# Shaping an antibody against a probable Fe(2+)-trafficking protein

The surface this antibody covers is mostly helical, with aromatic and aliphatic side chains lying among charged ones and a few loop residues completing the site. It belongs to the probable Fe(2+)-trafficking protein from Pseudomonadota.

Target sequence: MTHTVHCQKLDKEAEGLNKPPYPGELGQRIYDTISQEAWALWLGQQTMFINEYRLSLIDAQAREFLQNEMKKFLWGDEQG

Starting antibody variable domains: VH: QVQLQESGPGLVKPSQTLSLTCSFSGFSLSAYILGVGWIRQPSGKGLEWLAYINSRDVERYNPSLKSRLTISKDTSKNQVSLKITSVTAADTAVYFCARLSRFTFDYWGQGTLVTVSS VL: DIQMTQSTSSLSASVGDRVTITCRASQRIDDYVAWYQQKPGKAVKLLIYYASTLQSGVPSRFSGSGSGTDYTLTISSLQQEDFATYFCQQYVTSSTTFGQGTKLEIK

Here is the predicted structure of the unmutated complex.
Amino acid sequence: MTHTVHCQKLDKEAEGLNKPPYPGELGQRIYDTISQEAWALWLGQQTMFINEYRLSLIDAQAREFLQNEMKKFLWGDEQG
Amino acid sequence: QVQLQESGPGLVKPSQTLSLTCSFSGFSLSAYILGVGWIRQPSGKGLEWLAYINSRDVERYNPSLKSRLTISKDTSKNQVSLKITSVTAADTAVYFCARLSRFTFDYWGQGTLVTVSS
Amino acid sequence: DIQMTQSTSSLSASVGDRVTITCRASQRIDDYVAWYQQKPGKAVKLLIYYASTLQSGVPSRFSGSGSGTDYTLTISSLQQEDFATYFCQQYVTSSTTFGQGTKLEIK
């Protein structure tokens, strides 16, 4: 079961995710604003970061880095 | 403040090995998710990426030049070096080093001219 | 390898003009594009990354857009200091490449 969102990454109406990918406000924001297509692009970029920088997801610093890069990828950087 | 500076021989004869050193300050390659890369620009031409090395010891090379390139780092000295073997006139260029962050080059040196001439 | 093509090598404009510089990838690069500014005697400056994200300290008249294989850098109101050469870069793979550059000149 899927729903349509206005995908903020791609700036178009597109098929959304089946469910929020994370609990809480971040997961809900992704669910409400990001399409399946845009999410798949992020997962590709995430894989590249993990492989290139040899990241371990047990490492809190690596998880924080990836979350910050995800937010920039999906919604951009609000810094001037 | 992040700064990078290239040093090299200025003049190199054909068939010899070109050695370049990037000395940097304001960051360290022991720091998470950083690296240093080399880019060159022949006179009046575009930019050509050569190689980079990152804080996790990953080395990447321009595939068209890979057999002639060696990149290395000395983290304790804040230095990254590039060697290019078997140089020709086509290797005459301004050589830049730049900090790699998130796969882009956010701080660059001023560049150093290397001329290959007999 | 992924080739980045800037179809315009030189572009003339006046102060105050809106300028668009284009870059096309030989295959889908999915917003993994950055834009750089080069002036003679100055260090190269990163302007835009992730297609549309402005680097800290870069004036807001610069913006990036595009998708898939086609990307643009826009300067909304050209200033005297913006006359320079602009390069795009793909970084979708670890074998990164640059476009050949677009020189922006005074008309």
């Amino acid at each position: 079961m899927t729903h349509t969102v206005h995908c903020q990454k791609l700036d178009k109406e597109a098929e959304g995710l089946n469910k929020p990918p994370y609990p809480g406000e971040l997961g809900q924001r992704i669910y409400d604003t990001i399409s399946q297509e845009a999410w798949a692009l992020w997962l590709g970029q995430q894989t590249m970061f993990i492989n290139e920088y040899r990241l371990s997801l047990i490492d809190a610093q690596a998880r924080e880095f990836l979350q910050n890069e995800m937010k920039k990828f999906l919604w951009g950087d609000e810094q001037g | 403040q992040v700064q990078l500076q290239e040093s090299g021989p200025g003049l190199v004869k054909p068939s010899q090995t070109l050695s370049l050193t990037c000395s940097f300050s304001g960051f360290s390659l022991s720091a998470y998710i950083l690296g240093v890369g080399w880019i060159r620009q022949p006179s009046g031409k575009g930019l050509e990426w050569l190689a980079y090395i990152n804080s996790r010891d990953v080395e990447r090379y321009n595939p068209s030049l890979k057999s002639r390139l060696t990149i290395s780092k000395d983290t304790s000295k804040n230095q990254v070096s590039l060697k290019i073997t078997s140089v020709t006139a086509a290797d005459t260029a301004v050589y830049f080093c730049a900090r790699l962050s998130r796969f882009t080059f956010d701080y660059w040196g001023q560049g150093t001219l290397v001329t290959v001439s007999s | 390898d992924i080739q980045m093509t800037q179809s315009t090598s030189s572009l003339s404009a006046s102060v105050g003009d809106r300028v668009t510089i284009t870059c096309r990838a030989s295959q889908r690069i999915d917003d993994y594009v950055a834009w750089y500014q080069q002036k003679p005697g100055k260090a190269v400056k990163l302007l835009i990354y992730y297609a549309s994200t402005l680097q800290s300290g870069v004036p807001s008249r610069f913006s990036g857009s595009g998708s898939g294989t086609d990307y643009t850098l826009t300067i909304s109101s050209l200033q005297q200091e913006d006359f320079a050469t602009y390069f795009c870069q793909q970084y979708v793979t670890s074998s990164t490449t640059f476009g050949q550059g677009t020189k922006l000149e005074i008309k």

All structures and binding effects here are computed, and only experiments could confirm them. Antibody residues carry H: for the heavy chain or L: for the light chain, and target residues have no prefix. Numbering is sequential along each chain. Each step is compared with the parent sequence, the best design up to that point.

## Step 1: H:I33P + L:D30Y

What do proline in CDR-H1 and tyrosine in CDR-L1 do for an antibody that cannot be placed reliably on the target?

The pair is predicted to leave binding about the same. The placement remains uncertain, so there are no contacts to interpret, and the starting design stays the parent sequence.

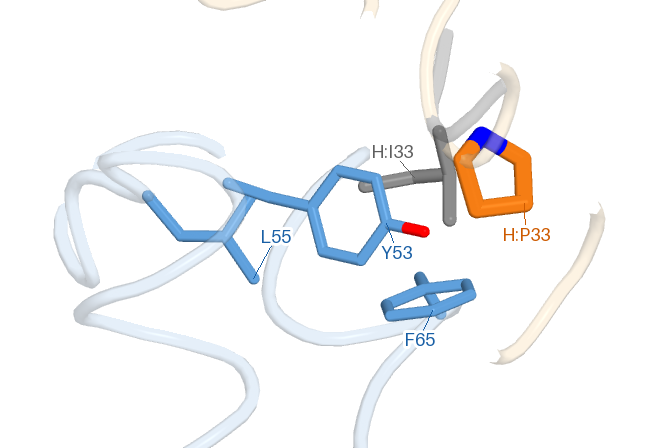
H:I33P near target Y53, L55 and F65, with the old side chain gray, the new one orange and target residues blue. The close-ups each come from a single predicted structure, whose polar contacts are dashed; the description keeps to bonds found in a majority of the models.

## Step 2: L:Y32L + L:Y49M

What if two tyrosines without dependable contacts, in CDR-L1 and the framework, become leucine and methionine?

This is predicted to strengthen binding, and both substitutions are carried forward. A defined complex emerges, with L:L32 against target Q45 and no consistent partner for L:M49. The smaller leucine may let the loop settle against the helix, though the two effects cannot be separated.

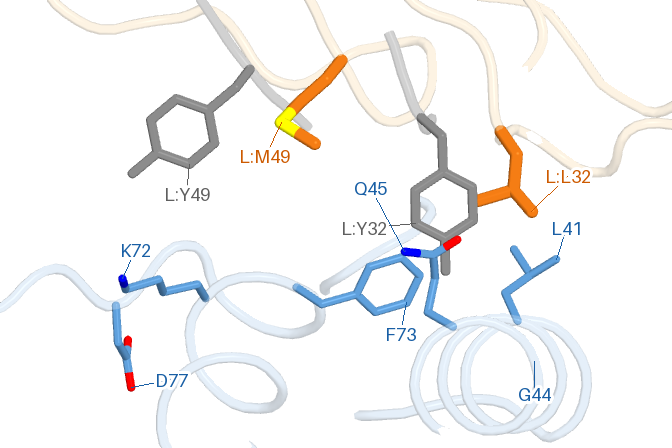
L:Y32L + L:Y49M near target L41, Q45, K72 and F73.

## Step 3: H:I33N + L:L32S

H:I33 lies against target Y53 and F65, and L:L32 against Q45. What happens when both turn polar?

Binding is predicted to change little, and the parent sequence stays. H:N33 meets the same rings, while L:S32 hydrogen-bonds to Q45. Both positions seem to tolerate a compact, neutral polar group.

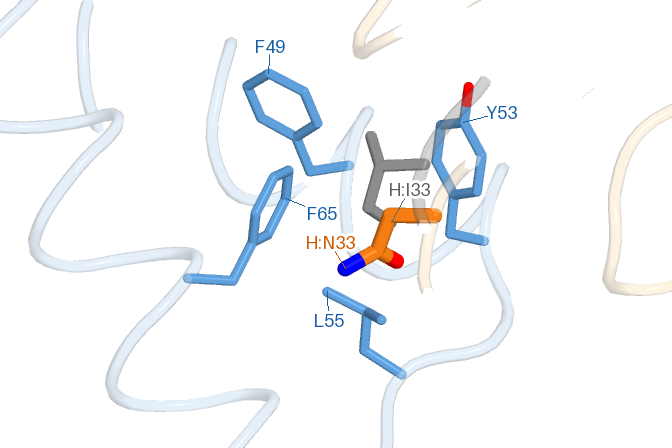
H:I33N near target F49, Y53 and F65.

## Step 4: H:R102Y + L:V92Q

In CDR-H3, H:R102 rests on target F49 and forms a salt bridge with E69, close to the like-charged K72. In CDR-L3, L:V92 grazes M48. How do tyrosine and glutamine compare?

They are predicted to weaken binding and are dropped. The antibody no longer has a reliable placement. The bridge to E69 may be worth more than relief from repulsion by K72.

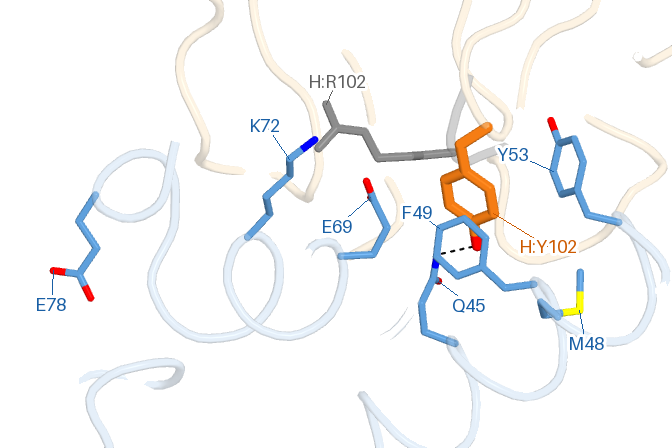
H:R102Y near target F49, E69 and K72.

## Step 5: H:R56L + L:Y50M

H:R56 in CDR-H2 touches target Y53 and makes a backbone hydrogen bond with R54, while L:Y50 in CDR-L2 lies against Q45 and F73. What follows from leucine and methionine here?

The substitutions are predicted to destabilize the complex greatly and are not kept. No trustworthy arrangement remains to inspect, but lost packing at either site could be responsible.

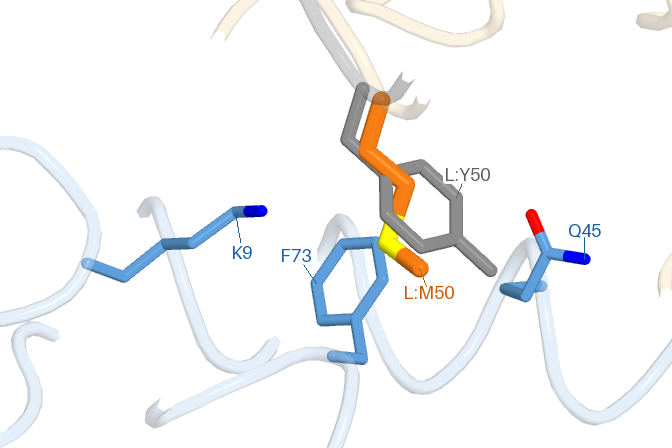
L:Y50M near target K9, Q45 and F73.

## Step 6: H:I33E + L:D30Y + L:L32Y

H:I33 contacts target Y53 and F65, L:D30 contacts L41, and L:L32 contacts Q45. How does the interface respond to a glutamate and two tyrosines?

The trio is predicted to diminish binding, so the parent sequence stands. The binding geometry becomes uncertain. Burying a charge beside aromatic rings and crowding CDR-L1 are both possible costs.

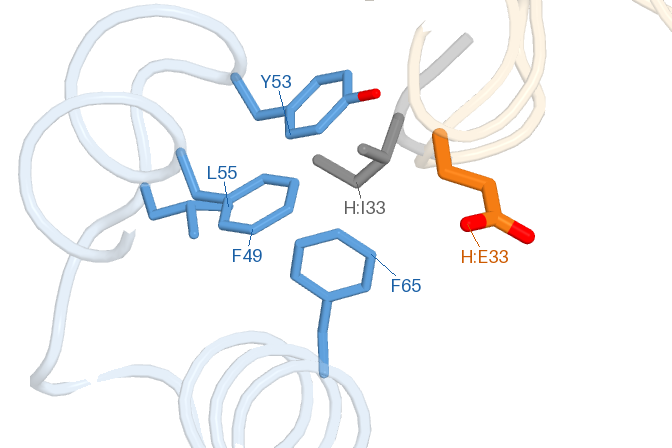
H:I33E near target F49, Y53 and F65.

## Step 7: H:I33Y + L:D31L

What if H:I33, against target Y53 and F65, becomes tyrosine, while L:D31, just reaching L10, becomes leucine?

Together they are predicted to boost binding, and both enter the parent sequence. H:Y33 packs against L55 and F65 and makes backbone-mediated hydrogen bonds with Y53 and Q61. L:L31 settles against K9 and L41. The added nonpolar contact plausibly outweighs a lost hydrogen bond from H:Y32 to the A62 backbone.

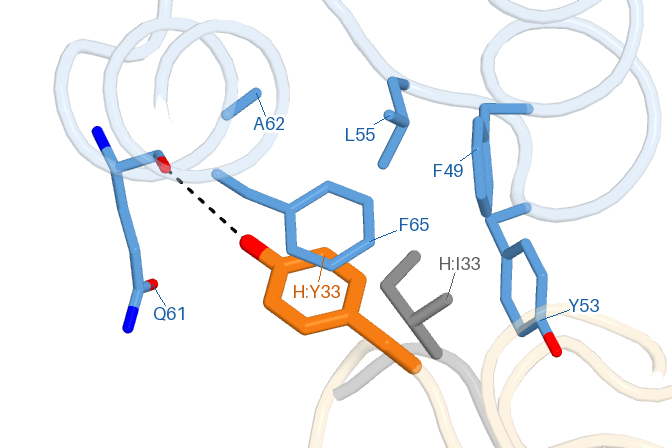
H:I33Y near target Y53, L55, Q61 and F65.

## Step 8: H:E59K + L:M49Y + L:V92L

H:E59 has no regular target partner, L:M49 leans on K72, and L:V92 skims M48. What comes of a charge reversal, a restored tyrosine and a leucine?

This combination is predicted to strengthen binding greatly, and all three are kept. Their own contacts stay much the same. Elsewhere, L:L31 gains F73, L:S52 hydrogen-bonds to K9 and L:T53 to the K72 backbone, while H:R56 loses its bond to R54. The light chain may seat more snugly, but no single substitution can be credited.

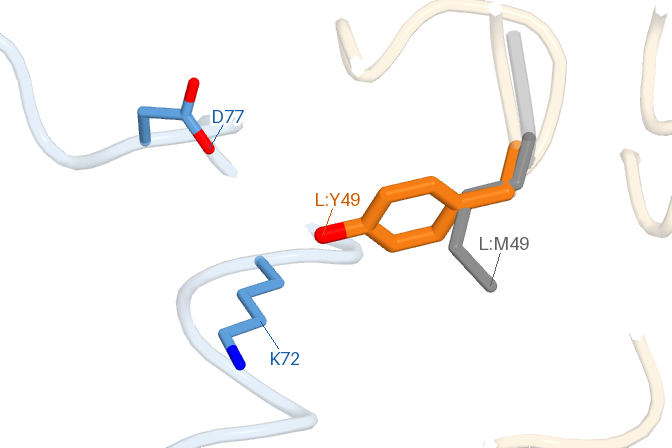
L:M49Y near target K72 and D77.

## Step 9: L:L31I + L:L32Y + L:L92Q

L:L31 nestles among target K9, L10, L41 and F73, L:L32 meets Q45, and L:L92 brushes M48. How do isoleucine, tyrosine and glutamine fare?

They are predicted to weaken binding sharply and are discarded. L:I31 retains only L41 and F73, L:Y32 adds a hydrogen bond to the L41 backbone, and L:Q92 stays peripheral. The L:R28 salt bridge to E37 and the L:Y50 bond to K9 disappear, suggesting that a reshaped CDR-L1 unsettles its neighbors.

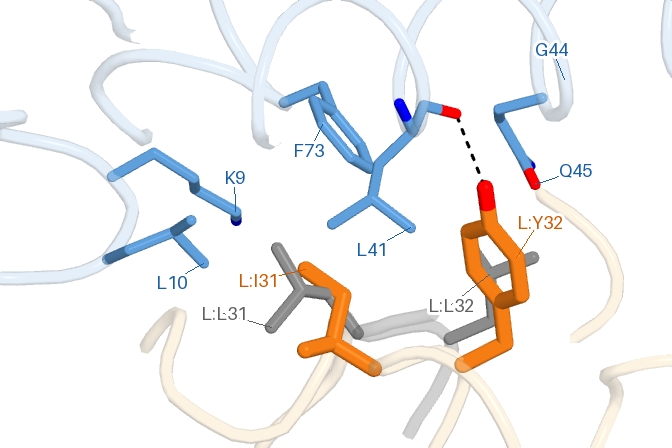
L:L31I + L:L32Y near target K9, L10, L41, Q45 and F73.

## Step 10: H:G35A + L:Y50W

H:G35 just reaches target Y53. L:Y50 lies against Q45, K72 and F73, hydrogen-bonds to E69 and makes a backbone bond with K9. What does enlarging both do?

It is predicted to destabilize the complex greatly, and the parent sequence is retained. H:A35 remains marginal. L:W50 gains F49 and a hydrogen bond to Q45 but loses the bonds to E69 and K9, and L:R28 parts from E37. Extra ring surface apparently cannot replace tyrosine's polar contacts.

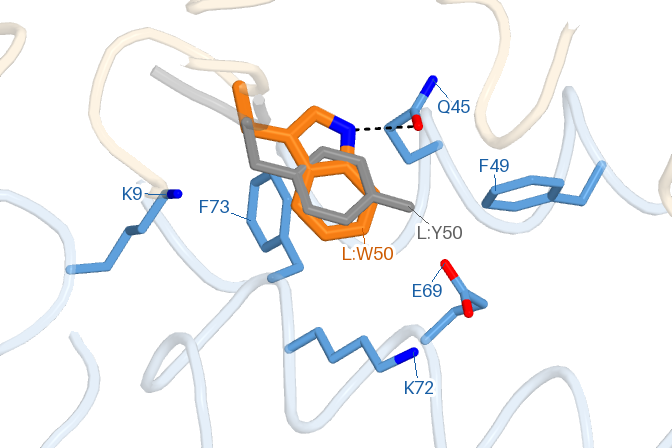
L:Y50W near target Q45, F49, E69, K72 and F73.

## Step 11: L:D30M + L:Y50I

What if methionine replaces L:D30, against target L41, and isoleucine replaces L:Y50, amid K9, Q45, E69, K72 and F73?

The pair is predicted to diminish binding severely and is set aside. L:M30 still touches L41, but L:I50 keeps only F73, and the L:R28 bridge to E37 breaks. Lacking a ring and hydroxyl, isoleucine probably cannot span this partly polar site.

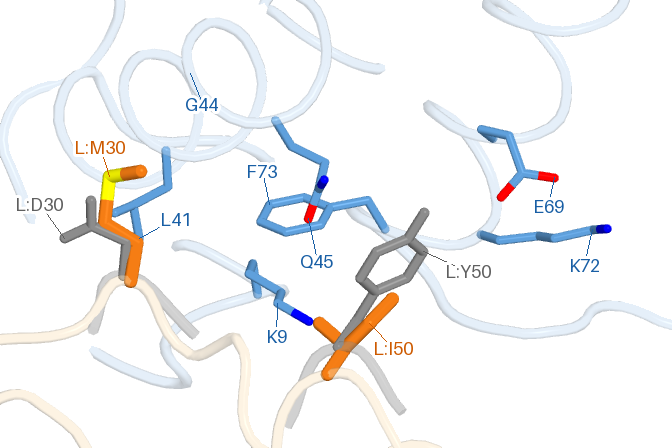
L:D30M + L:Y50I near target L41, Q45, E69 and F73.

## Step 12: H:Y52H + L:L92V + L:T93N

H:Y52 in CDR-H2 hydrogen-bonds to target E52, while L:L92 and L:T93 graze M48. What is the effect of changing all three?

Predicted binding holds about level, and the parent sequence is unchanged. H:H52 has no lasting contact, and L:V92 and L:N93 still only skim M48. The bond from H:Y52 therefore looks dispensable.

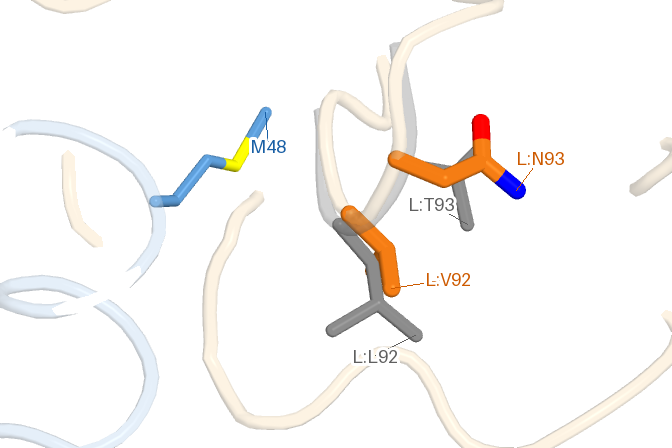
L:L92V + L:T93N near target M48.

## Step 13: H:L34I + H:F103H

H:L34 brushes target Y53, while H:F103 in CDR-H3 sits among M48, F49, E52 and Y53. How do isoleucine and histidine perform?

These substitutions are predicted to weaken binding and are left behind. H:I34 stays marginal, and H:H103 holds only E52. The smaller, more polar ring is likely a poorer match for this largely hydrophobic patch.

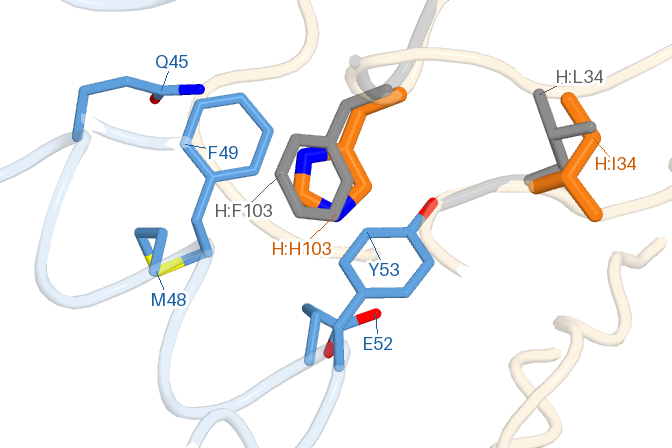
H:L34I + H:F103H near target M48, F49, E52 and Y53.

## Step 14: H:R60T + H:R102N

H:R60 forms a salt bridge with target E52, and H:R102 with E69. What happens when both become neutral?

The change is predicted to destabilize the complex and is not adopted. H:T60 scarcely reaches E52, while H:N102 keeps F49 and hydrogen-bonds to E69. Short neutral groups seem not to make up for the lost charge pairs.

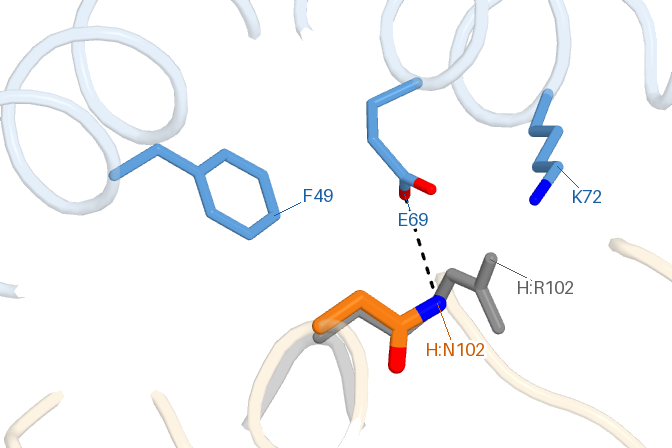
H:R102N near target F49, E69 and K72.

## Step 15: H:V58L + L:L31I

H:V58 rests on target E52, and L:L31 on K9, L10, L41 and F73. What do two swaps among aliphatic side chains bring?

They are predicted to diminish binding, and neither is kept. H:L58 makes only glancing contact with E52, L:I31 loses L10, and L:R28 loses E37, although L:T53 gains a bond to K9. Isoleucine branches nearer the backbone than leucine and may fill the site less well, as in step 9.

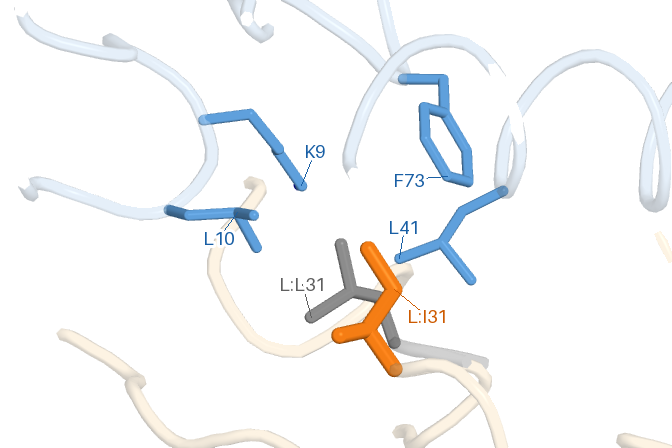
L:L31I near target K9, L10, L41 and F73.

## Step 16: H:R102S + L:Y50R

Target E69 pairs with H:R102 and hydrogen-bonds to L:Y50, which also meets K9, Q45, K72 and F73. What if the positive charge moves to the light chain?

The move is predicted to weaken binding greatly, so the parent sequence remains. L:R50 forms a salt bridge with E69, and H:S102 hydrogen-bonds to it, but F73 is the arginine's only other partner. L:L31 also loses L10 and L41. The relocated bridge apparently cannot repay the lost packing.

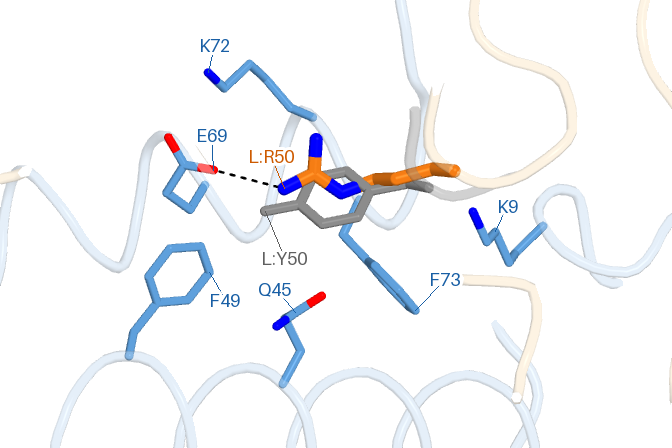
L:Y50R near target K9, Q45, E69, K72 and F73.

## Step 17: L:D30L + L:L32Y

With L:D30 against target L41 and L:L32 against Q45, what do leucine and tyrosine do in their places?

They are predicted to destabilize the complex severely and are dropped. Both keep those partners and add F73, but the antibody shifts on the target, rearranging heavy-chain contacts around Y53, Q61 and F65. Added bulk in CDR-L1 may force a less favorable fit overall.

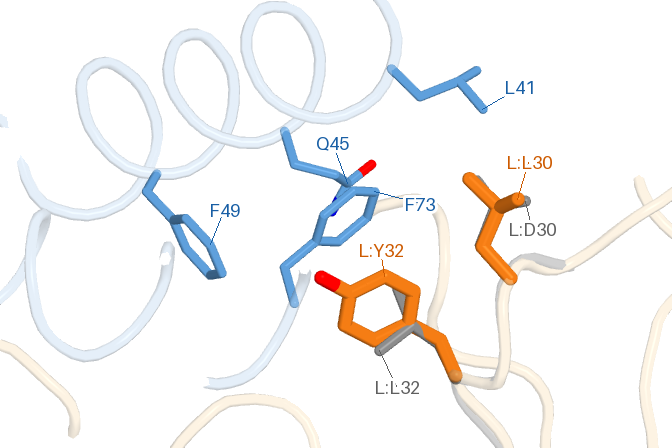
L:D30L + L:L32Y near target L41, Q45 and F73, with the old antibody laid onto the new pose.

## Step 18: H:Y33V + H:Y52A

H:Y33 touches target L55 and F65 and hydrogen-bonds to the Q61 backbone, while H:Y52 bonds to E52. What results from shrinking both?

This is predicted to boost binding, and both substitutions are kept. H:V33 lies against Y53 and F65, and H:A52 has no regular partner. Neighboring H:Y32 gains packing with A62 and F65 and a hydrogen bond to the A62 backbone. Removing bulk may let that tyrosine settle in, though neither substitution is tested alone.

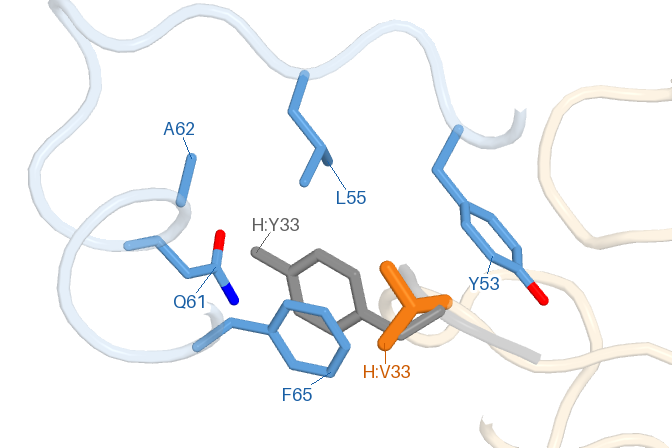
H:Y33V near target Y53, L55, Q61, A62 and F65.

## The resulting design

The design from step 18 is the best overall and is predicted to bind far more strongly than the start. It carries H:I33V + H:Y52A + H:E59K + L:D31L + L:Y32L + L:V92L, with L:Y49 back to its original identity.

Final sequence: VH: QVQLQESGPGLVKPSQTLSLTCSFSGFSLSAYVLGVGWIRQPSGKGLEWLAAINSRDVKRYNPSLKSRLTISKDTSKNQVSLKITSVTAADTAVYFCARLSRFTFDYWGQGTLVTVSS VL: DIQMTQSTSSLSASVGDRVTITCRASQRIDLLVAWYQQKPGKAVKLLIYYASTLQSGVPSRFSGSGSGTDYTLTISSLQQEDFATYFCQQYLTSSTTFGQGTKLEIK

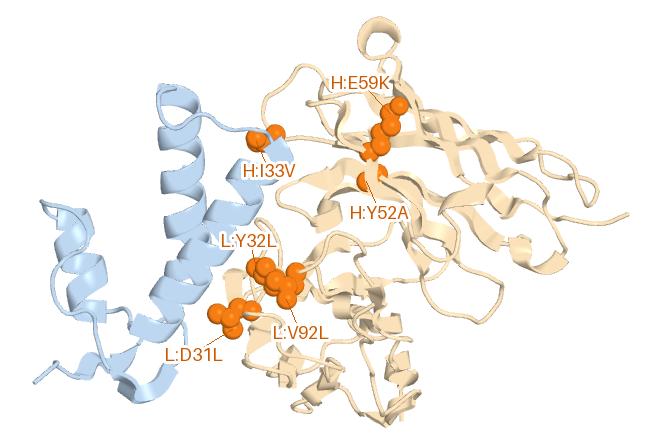
The whole final complex, with the target pale blue, the antibody pale orange and side chains that differ from the start as orange spheres.

## What does this target want from a binder?

Because substitutions always come in groups here, preferences at single positions are inferences.

On the light chain, the predictions favor tyrosine at L:50, with its ring against target Q45, K72 and F73 and a hydrogen bond to E69. Every step that replaces it is predicted to weaken binding greatly. They also favor leucine at L:31, among K9, L10, L41 and F73, and a modest side chain such as leucine or serine at L:32, beside Q45.

On the heavy chain, they favor phenylalanine at H:103 against M48 and F49, with arginines at H:60 and H:102 pairing with E52 and E69. H:N54 and H:R56 hold the region around Y53. H:33 accepts several neutral residues, and valine there accompanies a close fit of H:Y32 against A62 and F65.

The predictions argue against tyrosine at L:32, isoleucine at L:31, histidine at H:103 and removal of the salt-bridging arginines. More tentatively, they disfavor glutamate at H:33 and bulky hydrophobic residues at L:30.